The target was the NTF2-related export protein from Rhipicephalus, or possibly one domain of it: MAGLRGPDARFHQQADQATKAGEDFARLFYDTLEKRRHLLGNFFLDTANLVWNGNPYCTKEAIGRFYESLPACQTDVICADAQPFRGEFVQGQTAIHVVVAGQIKFSGKRWVPYTESFVLTAQDNVWKIAVDTFRFQEPAPM

The starting binder was a nanobody of 113 residues: QVQLQESGGGLVQPGGSLRLSCAASGTRLSSFGIGWYRQAPGKERELVASIGFGGSTKYAESVEGRFTISRDNVKNTLYLQMNSLKPEDTAMYYCRDILLDSWGQGTQVTVSS

Computed backbone of the complex, before any changes:
């Protein structure tokens, strides 16, 4: 009946925390996208990269302007998965990869399934997006 | 609209204690950039304490061991327990959510004899 011990137990605990963090971050991200879109740029590092349905946007400012240009929308997250990066791959920085599957509905359009992934980093308990990739899973409604 | 409201400040003698509260409305307090800041007269706002996902805490060196940050997710409230207060702790204290770019109105803490 022994549980995980040592390095394996710590990794499994870190993976569980990453999953919860990823789920909670996604919830906050989409709530902000829907209700307080003008703040969404704050979620990104100054040097962040976004690829949105094949279109690249660099810098926090450009990403924020892009999101503000989108029509009003609703989202429905179906599931989210997350894993921590091991420290040796990211110079000891806290980093988490999040993958979201859900549906999005822009005003006047049908619901469209999408996937989105984030690479999140944290420093001094402040979490930001370093990389964001979004892809419609059907032809885009716009 | 996200609104943060601080309370619990006041006048206290050196060595005393106060507990600050920050109640949030309009959203859940996040764990992704929440903390307490203070601004003394003529100085810039500085981080006092932050609490992150999973309950990890960080403190300014000047308050470590004397102040304790905590969060009650049921009440959607952030706390700062301040013990062994010093005149140098005199400041307006603010809670902040960095991602939501939200500041409270602040609560004054004054430590003097």
């Amino acid at each position: 009946m022994a549980g995980l011990r040592g390095p394996d137990a710590r990794f499994h605990q870190q993976a569980d925390q990453a999953t919860k963090a990823g789920e909670d971050f996604a919830r906050l991200f989409y709530d902000t996208l829907e209700k307080r879109r003008h703040l969404l740029g704050n979620f990104f590092l100054d040097t962040a990269n976004l690829v949105w349905n094949g279109n690249p946007y660099c810098t926090k400012e450009a990403i924020g302007r892009f999101y503000e240009s989108l029509p009003a929308c609703q989202t429905d997250v179906i599931c989210a998965d997350a894993q921590p990066f091991r420290g040796e791959f990211v110079q000891g920085q806290t980093a988490i990869h999040v993958v979201v599957a859900g549906q999005i509905k822009f005003s006047g359009k049908r619901w469209v399934p999408y996937t989105e992934s984030f690479v999140l980093t944290a420093q001094d308990n402040v979490w930001k997006i370093a990389v964001d990739t979004f892809r419609f899973q059907e032809p885009a409604p716009m | 609209q996200v609104q943060l409201q601080e309370s619990g400040g006041g006048l206290v003698q050196p060595g005393g204690s106060l507990r600050l509260s920050c109640a949030a409305s309009g959203t859940r307090l996040s764990s992704f950039g929440i903390g307490w800041y203070r601004q003394a007269p003529g100085k810039e706002r500085e981080l006092v304490a932050s609490i992150g996902f999973g309950g990890s805490t960080k403190y300014a060196e000047s308050v470590e061991g004397r102040f304790t940050i905590s969060r009650d997710n049921v009440k959607n409230t952030l706390y700062l327990q301040m013990n062994s207060l010093k005149p140098e702790d005199t400041a307006m204290y603010y809670c902040r959510d960095i991602l939501l770019d939200s500041w409270g109105q602040g609560t004054q803490v004054t430590v003097s004899s």

The site combined a helical surface (Gln17 to Leu28, and Leu39 to Phe43) with strand residues Ile96 and Val126 to Lys128, and a loop bearing Asp124 and Asn125. Both chains are numbered sequentially, without an antibody numbering scheme. Every structure and outcome here was computed, and none was measured.

In the starting design, Phe32 of CDR1 lay against the target's Ala21, Asp24, Phe25 and Trp127, and its backbone was hydrogen-bonded to that of Trp127. From CDR2, Phe53 covered the nearby helix, Ser50 and Ser56 hydrogen-bonded to the target's Asn125, and Lys58 paired with Asp124. Ile98, Leu99 and Leu100 of CDR3 supplied nonpolar contacts. Each trial modified the baseline, the best design up to that point, and was compared with it.

The first trial, G54S in CDR2, made predicted binding much weaker. Gly54 had no consistent contact with the target, and the serine variant could not be placed reliably, so contacts did not explain the loss. Glycine permits backbone shapes that other residues resist, but whether that mattered here was unclear.

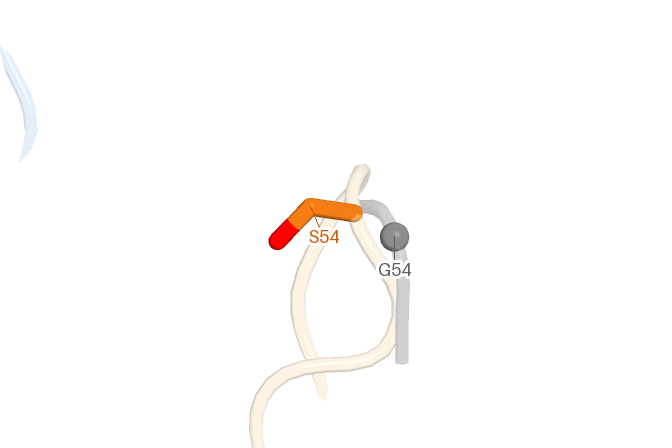
G54S overlaid on the earlier pose, with the old residue gray and the new one orange; target residues, blue in these close-ups, are too distant to appear. Here and below, any dashes link polar atoms that lie close in one sampled model; the discussion ignores those that don't recur across predictions.

With L99R in CDR3, predicted binding was also far weaker. Leu99 had rested against the target's Phe43 and Lys128, whereas the arginine variant had no dependable binding mode. A positive charge was probably ill suited to a position between an aromatic ring and a lysine.

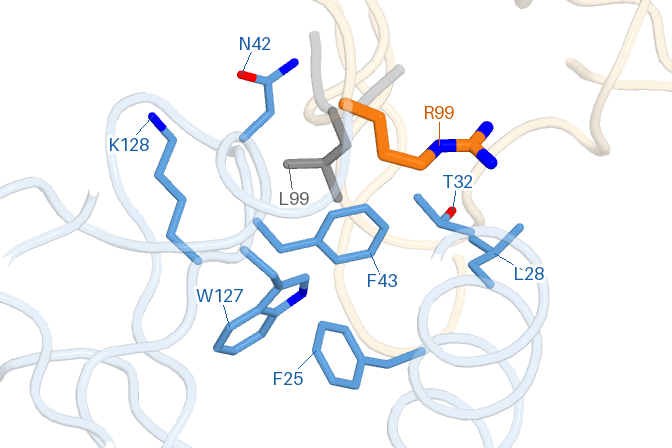
L99R with the target's Phe25, Leu28, Asn42, Phe43 and Lys128.

G26P + S56A + L99D gave much weaker predicted binding and an uncertain complex. Gly26 in CDR1 had only grazed the target's Arg36, but alanine removed the Ser56 hydroxyl beside Asn125, and aspartate put a charge where Leu99 had met Phe43. No replacement could be singled out, although both charged residues tried at position 99 were consistent with a preference for a nonpolar one.

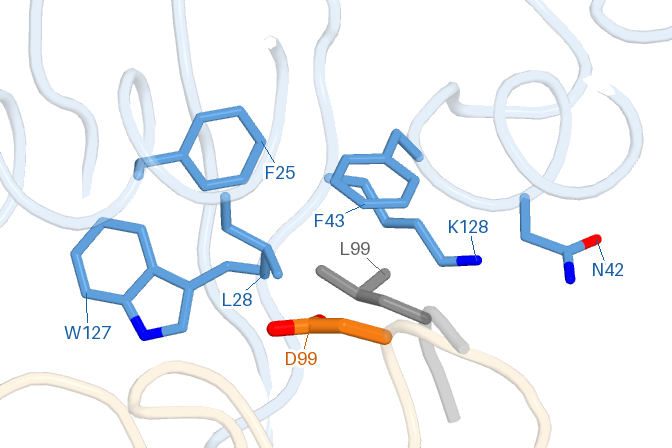
L99D overlaid on the earlier pose, near the target's Asn42, Phe43 and Lys128.

G54F strengthened predicted binding. Where glycine had made no lasting contact, the phenyl ring reached the target's Gln17, Ala18, Ala21, Ile96 and Trp127. The position evidently could accept a side chain, and a large one could probably bury a mostly nonpolar patch that serine was too small and polar to use. This variant became the baseline.

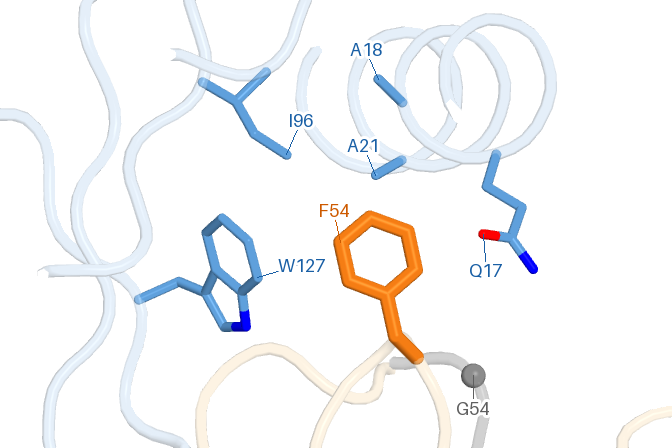
G54F with the target's Gln17, Ala18, Ala21, Ile96 and Trp127.

Predicted binding became far weaker with K58E in CDR2. The salt bridge from Lys58 to the target's Asp124 gave way to a close approach of like charges, and the binder's Leu99 lost touch with Lys128. Repulsion in place of attraction was the likely cause in this arrangement of the loop.

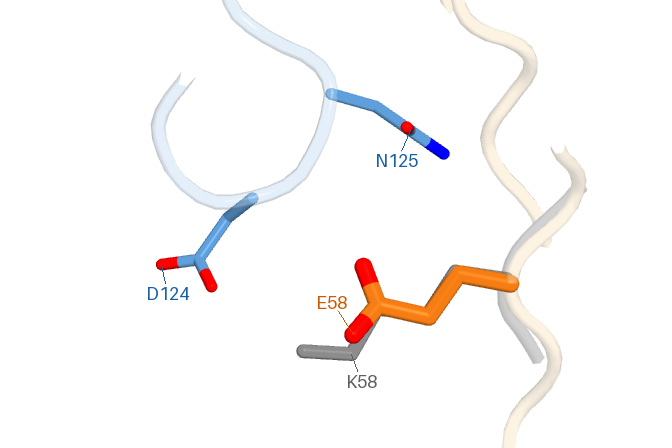
K58E with the target's Asp124 and Asn125.

The combination S31R + F53Y + K58E left predicted binding much weaker as well. In the baseline, Ser31 of CDR1 had brushed the target's Asn125 and Trp127, while Phe53 lay on Lys20, Ala21, Asp24 and Trp127. The variant had no trustworthy pose. The charge reversal at position 58 might have sufficed for the loss, so little could be inferred about the other replacements.

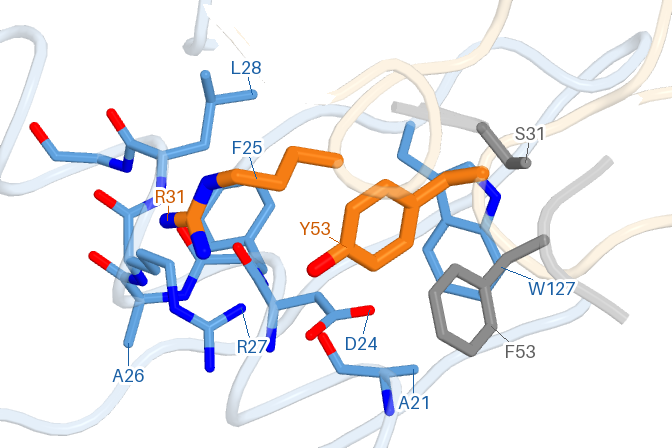
F53Y and S31R overlaid on the earlier pose, with target residues including Ala21, Asp24, Phe25 and Trp127.

For S31R + G52N + K58E, predicted binding was stronger. Arg31 formed a salt bridge with the target's Asp24. In CDR2, where Gly52 had scarcely reached Asn125, Asn52 hydrogen-bonded to it and lay against both it and Trp127. Glu58 now rested on Asn125, having given up the lysine's pairing with Asp124, and the backbones of the binder's Ile98 and Leu99 gained hydrogen bonds to Asn42.

A replacement that was harmful alone had thus been accommodated, perhaps because the glutamate sat differently in the altered loop. The gain belonged to the set as a whole, and all three replacements entered the baseline.

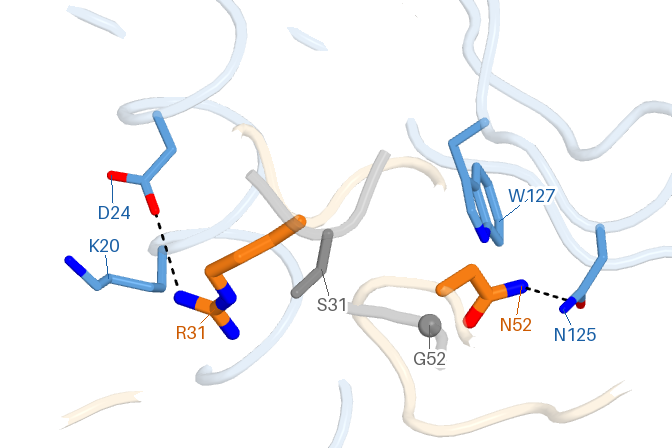
G52N and S31R with the target's Lys20, Asp24, Asn125 and Trp127.

F54V weakened predicted binding. Phe54 in this baseline touched the target's Gln17, Ile96 and Trp127, but valine retained only Trp127. Nonpolar character alone seemed insufficient, since the side chain also had to reach across the patch.

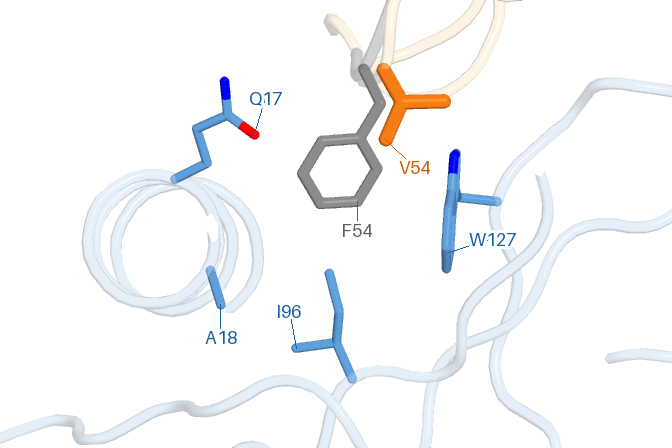
F54V with the target's Gln17, Ala18, Ile96 and Trp127.

Much weaker predicted binding followed F32I. Phe32 had nestled among the target's Ala21, Asp24, Phe25, Leu28 and Trp127, and with isoleucine the binder's placement became uncertain. A branched aliphatic side chain probably could not fill the space as the flat ring did, and might also have disturbed the backbone pairing with Trp127.

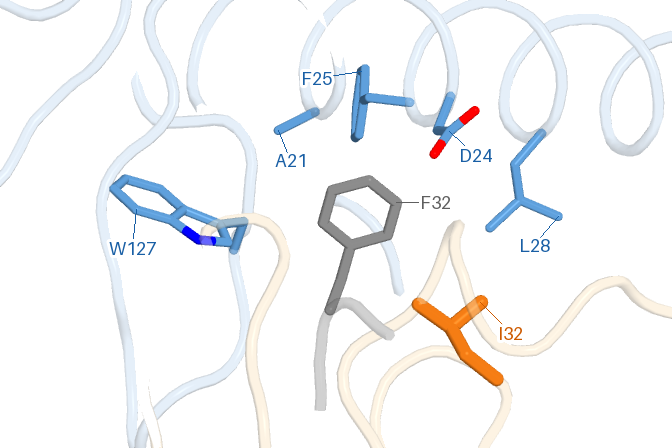
F32I with the target's Ala21, Asp24, Phe25, Leu28 and Trp127.

The reversion F54G made predicted binding far weaker. Glycine lost the target's Ile96 and only skimmed Gln17 and Trp127, while the binder's Phe32 lost its contact with Ala21. The order at position 54, phenylalanine above valine above glycine, suggested that covering this patch mattered and might help seat CDR1 too.

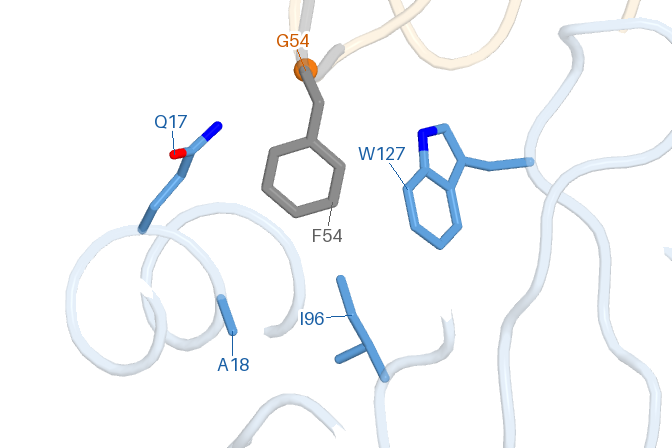
F54G with the target's Gln17, Ala18, Ile96 and Trp127.

Under F32Y + S50A + D101Q, predicted binding was again much weaker, and no reliable complex emerged. Tyrosine added a hydroxyl to the largely nonpolar surroundings of Phe32, and alanine removed the hydroxyl of Ser50, a hydrogen-bond partner of the target's Asn125. Asp101 in CDR3 had been in only marginal contact with Asn42. The first two changes were plausible causes, but their effects were not separated.

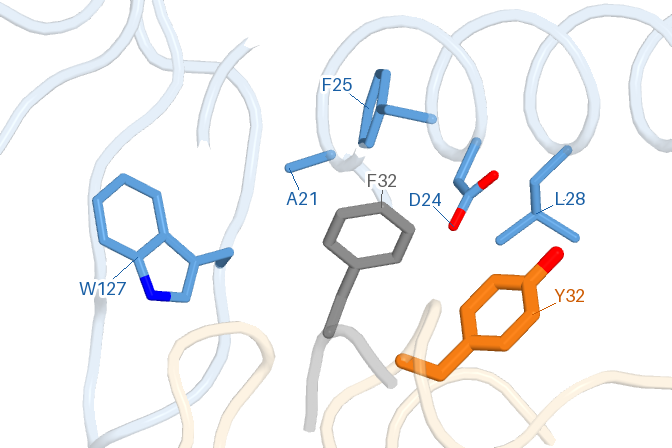
F32Y overlaid on the earlier pose, among the target's Ala21, Asp24, Phe25, Leu28 and Trp127.

S50K alone led to far weaker predicted binding. Lysine lay against the target's Asp124 and hydrogen-bonded to its backbone, but the bonds from Ser50 to Asn125 disappeared. So did the hydrogen bonds from the binder's Asn52 and Ser56 to Asn125, along with the Glu58 contact. The long side chain had apparently disrupted a cooperative network, and its new contacts did not compensate.

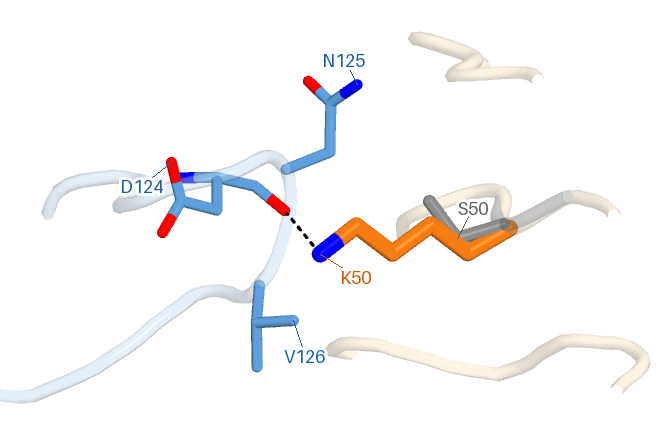
S50K with the target's Asp124, Asn125 and Val126.

When N52G restored the original glycine, predicted binding was much weaker. Asn52 had engaged the target's Asn125 and Trp127, and without it the pose was no longer dependable. This isolated Asn52 as important in a baseline containing Arg31 and Glu58, probably because its amide helped hold CDR2 against Asn125.

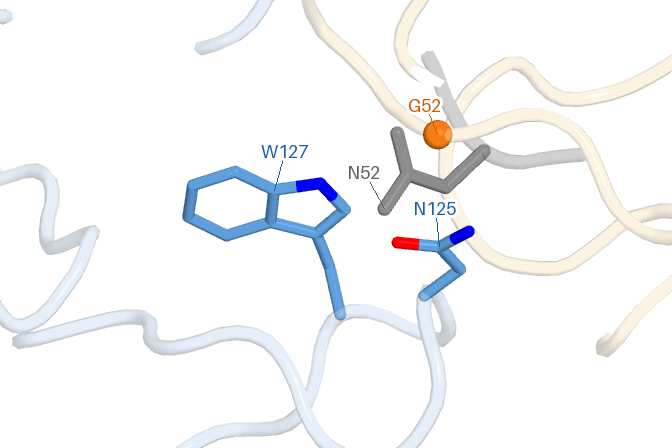
N52G with the target's Asn125 and Trp127.

S50K + F53L + F54Y produced far weaker predicted binding. Leu53 touched the target's Ala21 and Trp127, where Phe53 had by then touched only Ala21, and Tyr54 added Thr94 to the contacts made by Phe54. However, Lys50 again bonded to the backbone of Asp124, and the same network around Asn125 was lost. S50K could account for the result, leaving the merits of the other replacements unresolved.

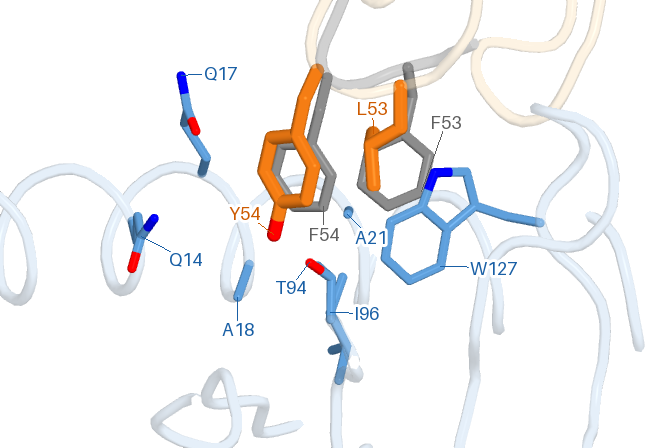
F54Y and F53L with target residues including Gln17, Ala21, Thr94, Ile96 and Trp127.

With F53Y alone, predicted binding was stronger. Tyrosine kept the contact with the target's Ala21 and also lay against and hydrogen-bonded to Asp24, the partner of the binder's Arg31. An added hydroxyl probably suited this position because a carboxylate was within reach. The earlier combination containing F53Y, which lacked Asn52, had given no sign of this benefit. The replacement was retained.

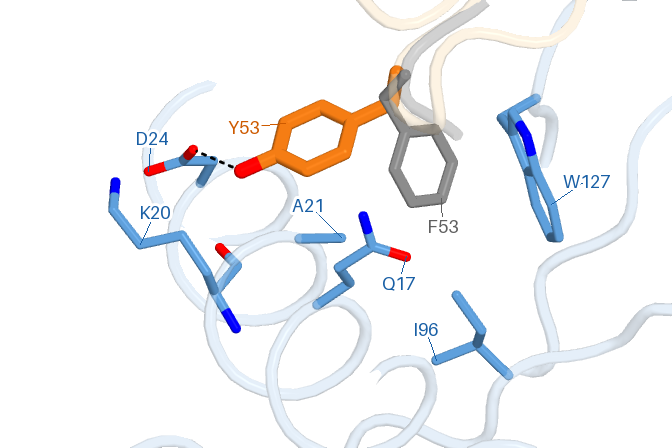
F53Y with target residues including Lys20, Ala21, Asp24 and Trp127.

The best design overall carried S31R + G52N + F53Y + G54F + K58E. Its predicted binding was far stronger than that of the starting nanobody, and its interface was modelled with confidence.

Its sequence was: QVQLQESGGGLVQPGGSLRLSCAASGTRLSRFGIGWYRQAPGKERELVASINYFGSTEYAESVEGRFTISRDNVKNTLYLQMNSLKPEDTAMYYCRDILLDSWGQGTQVTVSS

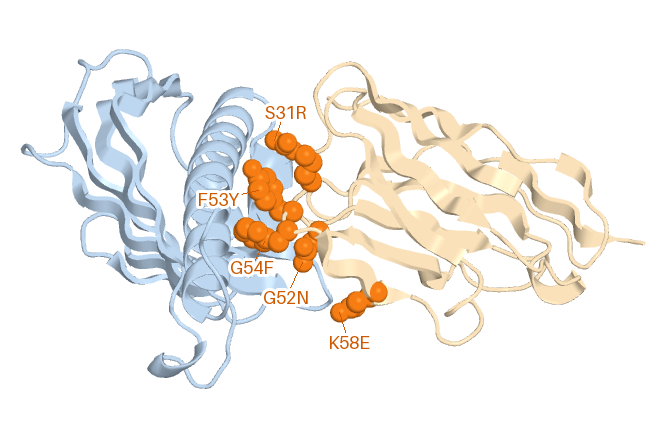
The final complex, with the target pale blue, the binder pale orange and the side chains that differ from the start shown as orange spheres.

The predictions favored a binder that placed aromatic rings around the target's Trp127: phenylalanine at position 32, toward Phe25 and Leu28, and at position 54, toward Gln17 and Ile96. They favored short polar side chains around Asn125, supplied by Ser50, Asn52 and Ser56, and a nonpolar Leu99 against Phe43. The target's Asp24 was served by the Tyr53 hydroxyl and by Arg31, although the arginine's contribution was never isolated.

The changes to avoid, by the same predictions, were isoleucine at binder position 32, small residues at 54, lysine at 50, loss of the amide at 52 and a charge at 99. Glutamate at 58 was tolerated only in the company of Arg31 and Asn52, and was disfavored where it came close to the target's Asp124.